# Designing a minibinder against an Apilactobacillus RelE/StbE toxin

The target is a RelE/StbE family mRNA interferase toxin from a type II toxin-antitoxin system of Apilactobacillus.

Target sequence: MIVTGVNLMAKLRFRPSRDFNIELKRLSKLDRSIVSEVRAAIDILLEMNSLPEEFKDHQLKNELSDYREFHIRDTPKYRQPSQINDVIITYSVNYGDLVLTAIHIGTHKSIFGK

Starting binder: MSKLEEFIRKLKNGEFDFDKDLEEVLEEYKDNGSIKLFYRKLRRALKKGSISEEEKESLKKFLLIALRNVEEEEEAAQ

Backbone model:
């Protein structure tokens, strides 16, 4: 079975959730460069349907298996986690509609703990 | 032709020197979020001294996207 180039070359549309927009705006007040960082990562994902391994992009487990997450920033060695140095994005892709939905951006604790 | 347009042209034409030209990009745009992300995520690949052709192609695409975002931000600031 040969997959045509349509799915591999089709650009996804970007749909941020309301929560994602609120969370990103909050982060941008702490460190404005996050906006450019997020835009670059999302653009790669939309155009290439994948991210380099350093982003740690992966499917979530169990009831969340329709969702994925990747890392914009990782806490540096010898530093405490903070809102600006532990930054991940959760998202989903609807391949029927060709839409990527960004769901949350924040720390592991802020997203998964509450 | 602007310096930014020259970097993009070099990347597209296979003329981009990942030792010399990349250093210049990082110095010129060190405060730009897209460039900071590129360096932070890909510096391990850039520093190991030998990268596969597949890795080079990924780096090229990422850098093109990052530089395009720089271009859009500079145009929006005018």
């Amino acid at each position: 079975m040969i997959v045509t180039g349509v799915n591999l070359m089709a650009k996804l549309r970007f749909r941020p959730s309301r929560d994602f927009n609120i969370e990103l705006k909050r982060l941008s007040k702490l460190d404005r460069s996050i906006v450019s960082e997020v835009r670059a990562a999302i653009d790669i994902l939309l155009e290439m349907n994948s991210l380099p391994e350093e982003f740690k992009d992966h499917q979530l487990k169990n009831e969340l298996s329709d969702y994925r997450e990747f890392h914009i920033r990782d806490t540096p060695k010898y530093r405490q986690p903070s809102q600006i140095n532990d930054v991940i994005i959760t998202y989903s892709v609807n391949y029927g509609d060709l839409v990527l939905t960004a769901i949350h951006i924040g720390t592991h604790k802020s997203i998964f703990g509450k | 032709m602007s310096k930014l347009e020259e970097f993009i042209r070099k990347l597209k034409n296979g003329e981009f020197d990942f030792d010399k030209d990349l250093e210049e990009v990082l110095e010129e745009y060190k405060d730009n979020g897209s460039i900071k992300l590129f360096y932070r995520k890909l510096r391990r690949a850039l520093k190991k001294g030998s990268i596969s052709e597949e890795e080079k192609e990924s780096l090229k695409k990422f850098l093109l996207i990052a530089l395009r975002n720089v271009e859009e931000e500079e145009e929006a600031a005018q």

All structures, and all judgments of whether a replacement strengthens, weakens or preserves binding, are computed rather than measured.

## Trial 1: S34T

Binder S34, in helix 3, hydrogen-bonds to the backbone of target S36. Does threonine here make a better or a worse binder?

Result: A far worse one than the start, by prediction. No reliable bound structure emerges. Threonine keeps the hydroxyl, so its extra methyl group may crowd the site. The starting design remains the incumbent, the best so far.

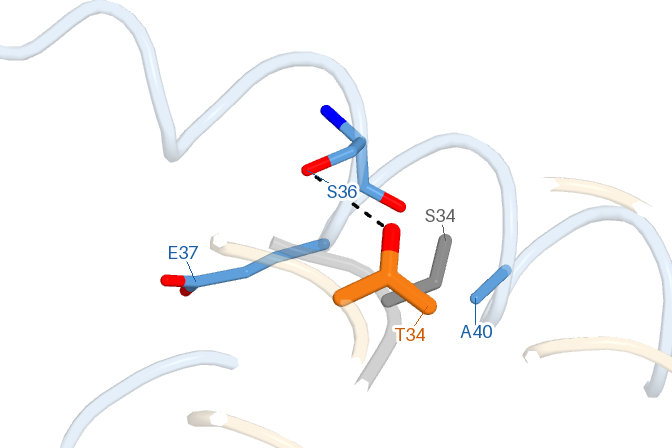
S34T near target S36, E37 and A40, with the old side chain gray, the new one orange and target residues blue. Here and below, any dashes link polar atoms that lie close in one sampled model; some don't hold up in repeat predictions, and the text doesn't count them.

## Trial 2: Y39R/R44K/K61R

In binder helix 3, Y39 has no steady contact, while R44 packs against and salt-bridges target E54. Binder K61, in helix 4, rests on target M48. How do these replacements affect the favorability of binding?

Result: Predicted favorability drops sharply, and the incumbent stays. With no trustworthy complex to inspect, none of the three can be singled out.

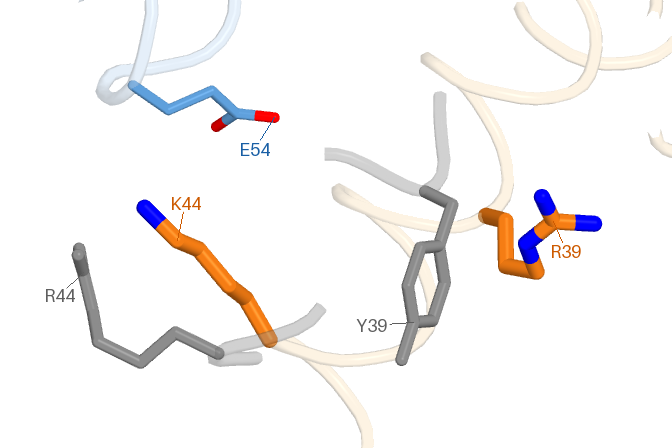
R44K and Y39R, with target E54.

## Trial 3: L26N/A66V

Neither binder L26 in helix 2 nor A66 in helix 4 consistently touches the target. Do asparagine and valine help the binder stick?

Result: Yes, predicted binding improves, and this becomes the incumbent. Binder N26 makes no steady contact, V66 grazes target A40, and binder K36 loses its hydrogen bond to target S33. These contacts do not explain the gain.

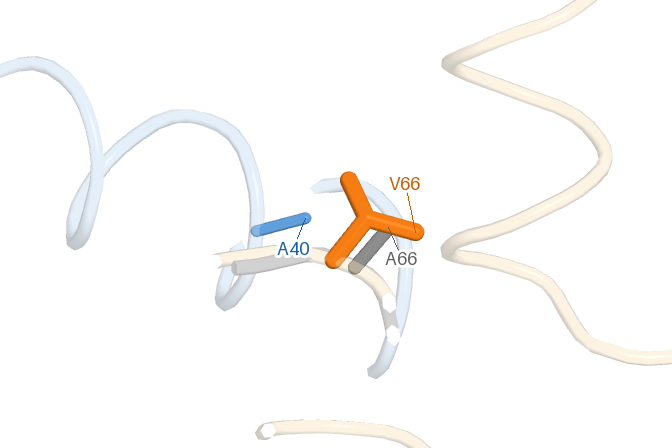
A66V beside target A40.

## Trial 4: R44K

In the incumbent, helix 3 residue R44 no longer has a steady target partner. Does lysine cost any binding?

Result: No, predicted binding gains, and R44K is carried forward. Binder K44 packs against target E54 and salt-bridges target D74, which probably outweighs the nearby positive charge of target K56. Trial 2's loss may therefore reflect its other replacements or its different background.

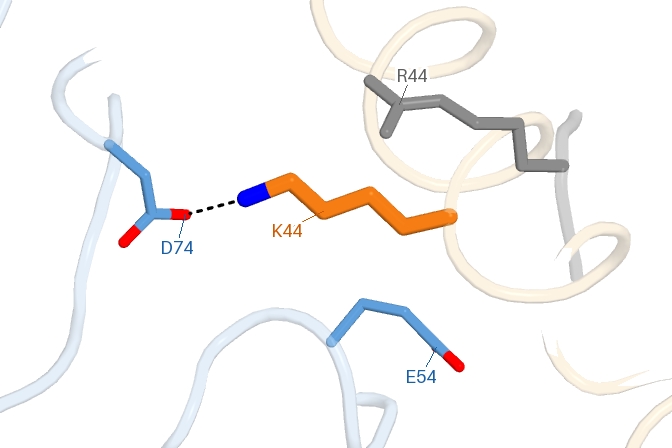
R44K with target E54 and D74, the old binder laid onto the new pose.

## Trial 5: R40K/K41V

In binder helix 3, R40 salt-bridges target E37 and hydrogen-bonds to the backbone of target I72, close to target R73. Binder K41 bonds to the target backbone at E54, H71 and I72, packs against target E54 and F55, and pairs with target D74. Do lysine and valine give better affinity than the incumbent has?

Result: No, predicted affinity is far poorer, and no convincing pose appears. Valine cannot supply lysine's polar bonds, and lysine has less reach than arginine; either could matter.

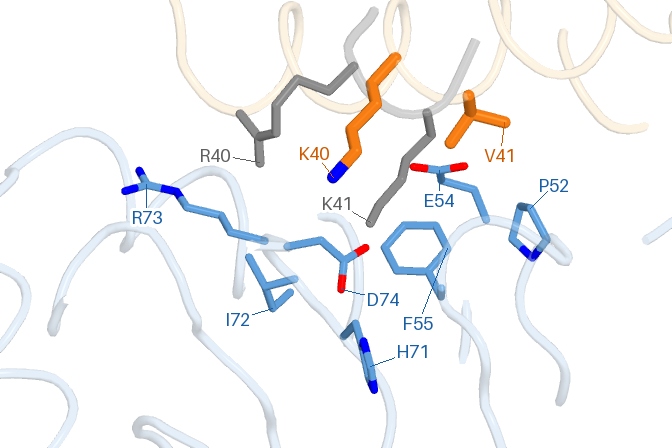
K41V and R40K among target E54, F55, H71, I72, R73 and D74.

## Trial 6: G33W/K41F/K61W

Binder G33, in helix 3, hydrogen-bonds through its backbone to target S36. Binder K41 holds its polar network, and binder K61 lies against target M48. Do three aromatic residues make the binder better or worse?

Result: Much worse in prediction, without a dependable complex. Added bulk and the loss of K41's bonds are both plausible causes.

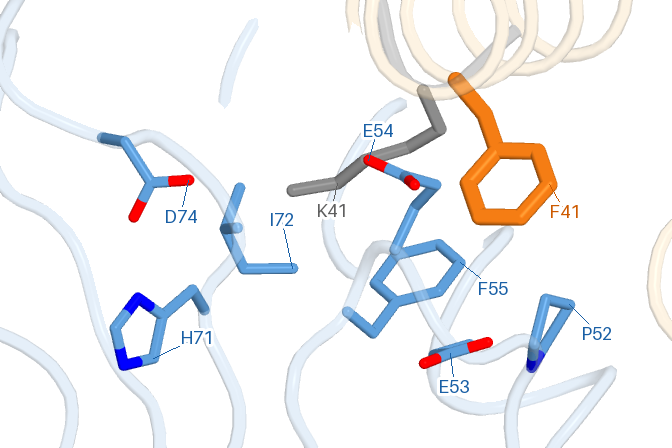
K41F among target E54, F55, H71, I72 and D74.

## Trial 7: K36R/K61L

Binder K36 in helix 3 brushes target S33, and binder K61 in helix 4 contacts target M48. What do arginine and leucine do to the favorability of binding?

Result: Computed favorability falls steeply, and the binder's placement becomes uncertain. Every variant replacing K61 so far has fared badly, but always alongside other replacements, so its role is unproven.

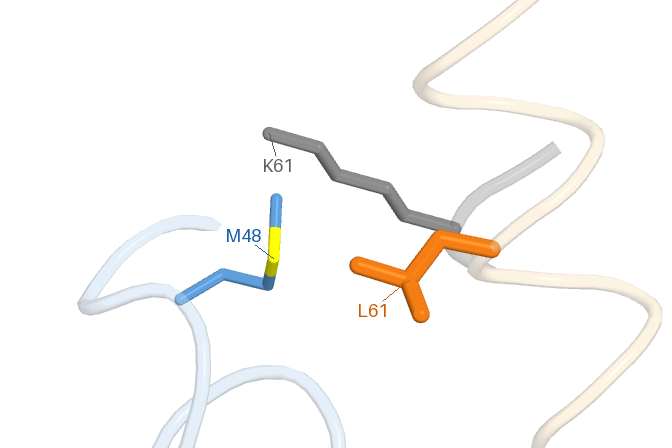
K61L beside target M48.

## Trial 8: E28A/L37I

Binder E28 in helix 2 has no steady contact, whereas L37 in helix 3 nestles against target E37 and F55. Does the binder stick better with alanine and isoleucine?

Result: No, predicted binding is far worse, with no reliable pose. Isoleucine branches nearer the backbone and may fit badly, though E28A could also contribute.

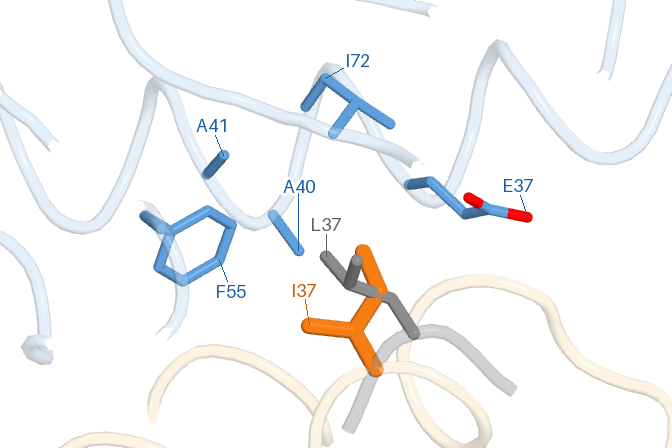
L37I among target E37, A40, A41, F55 and I72.

## Trial 9: G33R

Binder G33 has no side chain and bonds to target S36 through its backbone. Does arginine here cost any binding?

Result: Yes, the predicted loss is large, and no credible complex forms. Helix 3 probably approaches the target too closely here for a big side chain, which also fits the tryptophan variant in trial 6.

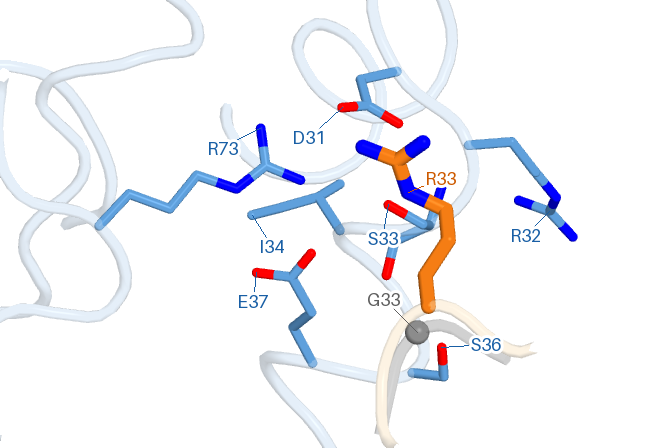
G33R laid onto the earlier design's pose, near target R32, S33, S36, E37 and R73.

## Trial 10: S58P

Binder S58, in helix 4, lightly touches target M48 and P52. Does proline improve on the incumbent's affinity?

Result: No, expected affinity is much poorer. Binder P58 makes no steady contact. Proline lacks the backbone hydrogen that a helix uses for bonding, so it may distort helix 4.

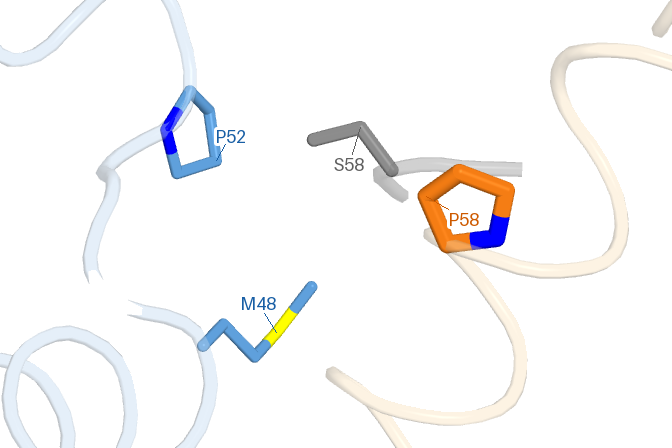
S58P near target M48 and P52.

## Trial 11: I65R/N69H

In binder helix 4, I65 lies across target D43, I44, E47 and M48. Binder N69 contacts target R39 and hydrogen-bonds to target D43. Is the binder better or worse with arginine and histidine?

Result: It is predicted to be far worse. Binder R65 touches target I44 and salt-bridges target E47, while binder H69 meets target A40 and bonds to target D43. However, the pose shifts, breaking binder R40's bond to the target backbone, binder K61's packing, and the salt bridge from binder R68 to target E47. These losses likely outweigh the new bridge.

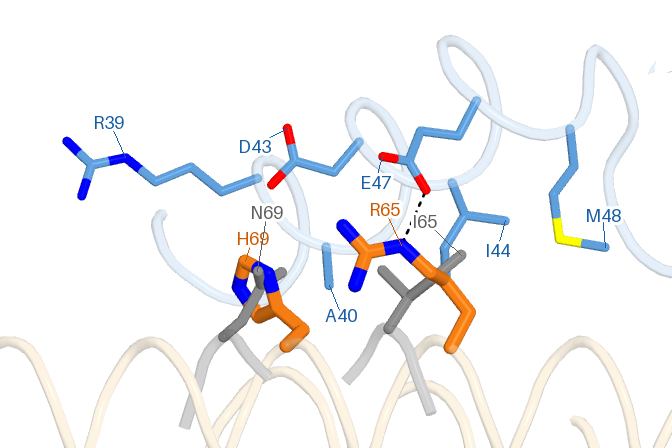
I65R and N69H with target R39, A40, D43, I44, E47 and M48.

## Trial 12: S34A

Binder S34 hydrogen-bonds to target S36 through both backbone and side chain. How does removing its hydroxyl affect the favorability of binding?

Result: Predicted favorability rises, and S34A joins the incumbent. Binder A34 skims target S36, E37 and A40. Elsewhere, binder N69 gains packing against target A40, and binder E72 nears the like-charged target D43. Given the outcome with threonine, smallness seems to matter more here than hydrogen bonding.

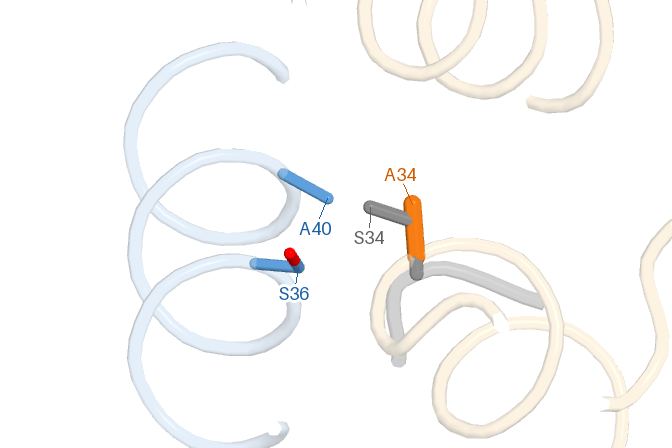
S34A beside target S36 and A40.

## Trial 13: I51L/S58E

Neither binder I51, in a loop, nor S58 in helix 4 now has a steady target contact. Do leucine and glutamate make the binder stick better?

Result: No, predicted binding stays roughly level, and the incumbent stands. Neither new residue engages the target, which may explain the indifference.

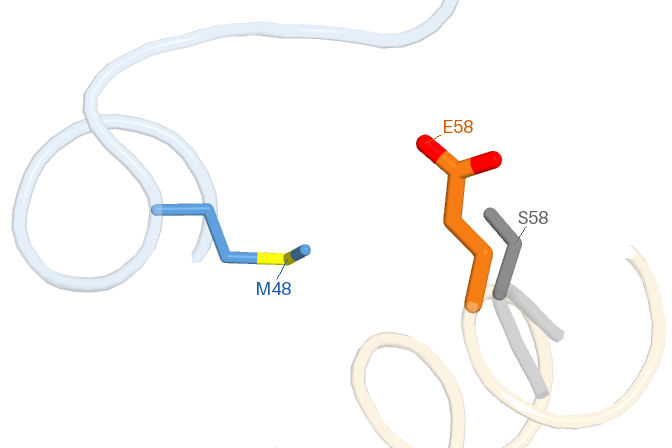
S58E near target M48.

## Trial 14: I65H

Binder I65 still covers target D43, I44, E47 and M48. Does histidine cost any binding?

Result: Yes, a great deal by prediction. Binder H65 keeps three of those partners but loses target M48. Packing also rearranges along binder helix 3, where L37 trades target A40 and A41 for target I72. Together with trial 11, this suggests that the greasy patch at target I44 and M48 prefers an aliphatic partner to a polar one.

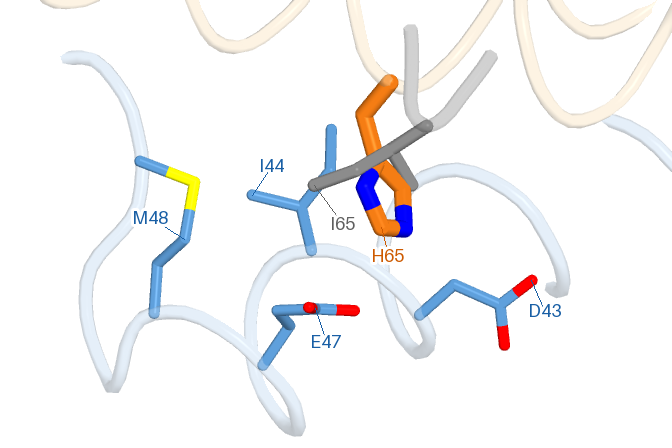
I65H against target D43, I44, E47 and M48.

## Trial 15: D19E

Binder D19 sits in helix 2, away from the target. Does the longer glutamate give better affinity than the incumbent has?

Result: No, modelled affinity is about equal, so D19 stays. Binder E19 keeps the charge and makes no contact, consistent with a neutral change. Binder E72 moves away from target D43 without evident benefit.

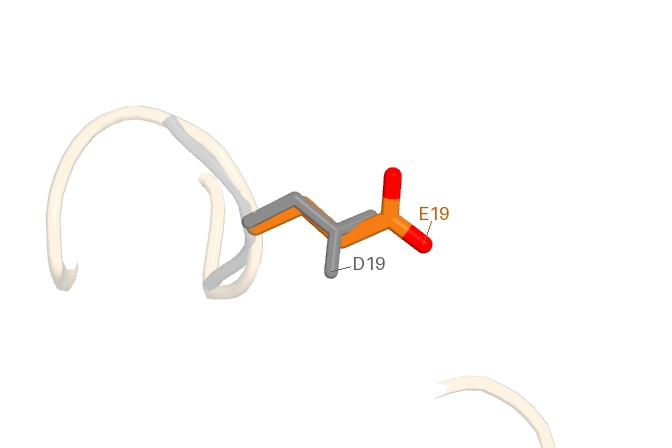
D19E, with no target residue close enough to draw.

## Trial 16: E55K/S58E

Binder E55 and S58, both in helix 4, lack steady target partners. Do lysine and glutamate make a better or a worse binder?

Result: A better one, by prediction, and both are kept. Binder K55 salt-bridges target E54, while binder E58 packs against target P52 despite lying near that same acid. Binder K41 regains its bond to the backbone of target I72, while binder L37 and L42 lose contacts with target A40 and P52, respectively. Reversing a charge beside an acidic patch plausibly helps, but E55K is not tested alone.

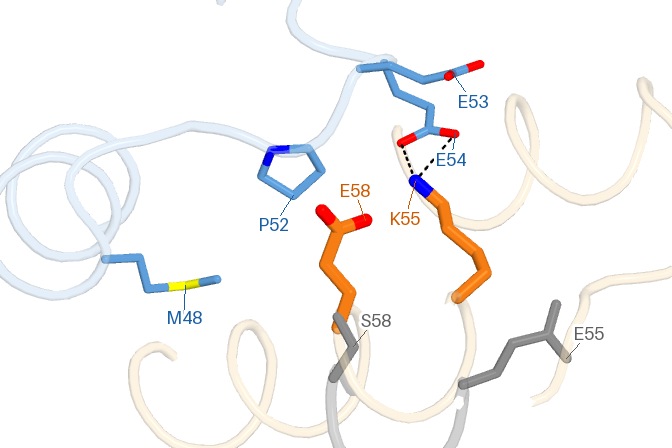
E55K and S58E with target M48, P52, E53 and E54.

## Trial 17: E23K/N32H/F62A

Binder E23 in helix 2 has no steady contact, and binder N32, in a loop, grazes target S36. Binder F62 in helix 4 presses against target I44, P52 and F55. How does the favorability of binding respond to these replacements?

Result: Computed favorability goes up, giving a new incumbent. Binder K23 and H32 make no steady contacts, A62 retains only target I44, and binder L37 regains target A40. Removing the ring may let the helices settle more comfortably, but the three effects cannot be separated.

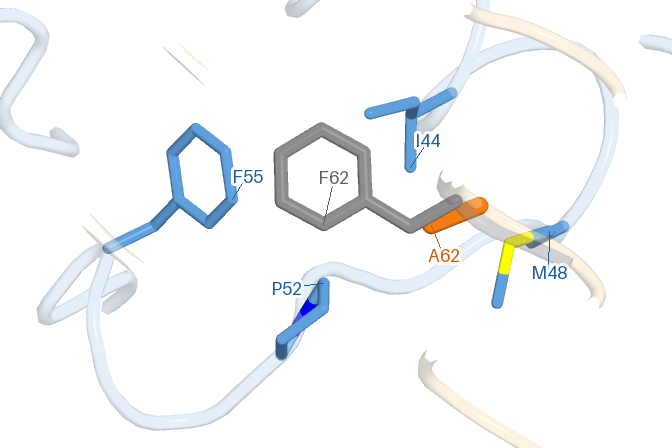
F62A with target I44, M48, P52 and F55.

## Trial 18: E58I

Binder E58, in helix 4, rests against target P52. Does hydrophobic isoleucine make the binder stick better?

Result: No, predicted binding is about the same, and the incumbent stays. Binder I58 only brushes target M48 and P52. Binder K55 gains a salt bridge to target E53 and binder L59 reaches target P52, but the links from binder K41 to target I72 and binder K44 to target D74 disappear. Gains and losses may cancel.

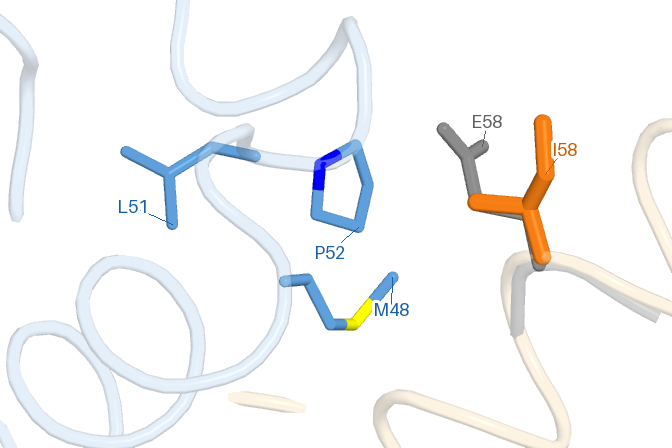
E58I near target M48, L51 and P52.

## The final design

The best design comes from trial 17 and is predicted to bind far better than the start. It carries E23K/L26N/N32H/S34A/R44K/E55K/S58E/F62A/A66V.

Final binder: MSKLEEFIRKLKNGEFDFDKDLKEVNEEYKDHGAIKLFYRKLRKALKKGSISEEKKEELKKALLIVLRNVEEEEEAAQ

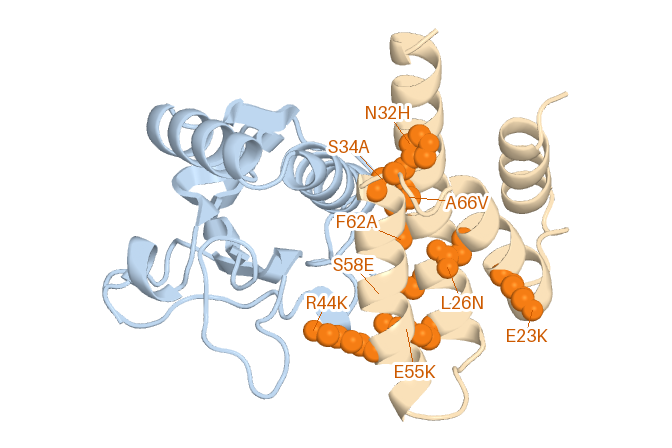
The final complex, with the target pale blue, the binder pale orange and side chains that differ from the start as orange spheres.

## What this target wants from a binder

In binder helix 3, the predictions favor leucine at 37, against target A40, A41, F55 and I72, followed by long, positive side chains. Binder R40 and K41 pair with target E37 and D74, respectively, and both bond to the target backbone. Binder K44 also reaches target D74, and binder K48 meets target E53. Beside target S36, small binder residues are favored: glycine at 33 and alanine at 34.

In binder helix 4, the predictions favor aliphatic I65 against target I44 and M48. Around it, binder K55 and R68 pair with target E54 and E47, binder K61 lies on target M48, and binder N69 bonds to target D43. Binder position 62 needs no aromatic ring, and 58 accepts serine, glutamate or isoleucine.

The predictions disfavor arginine at binder position 33, threonine at 34, proline at 58 and polar residues at 65. They also suggest keeping binder L37, R40, K41 and K61, although that evidence comes only from combined replacements.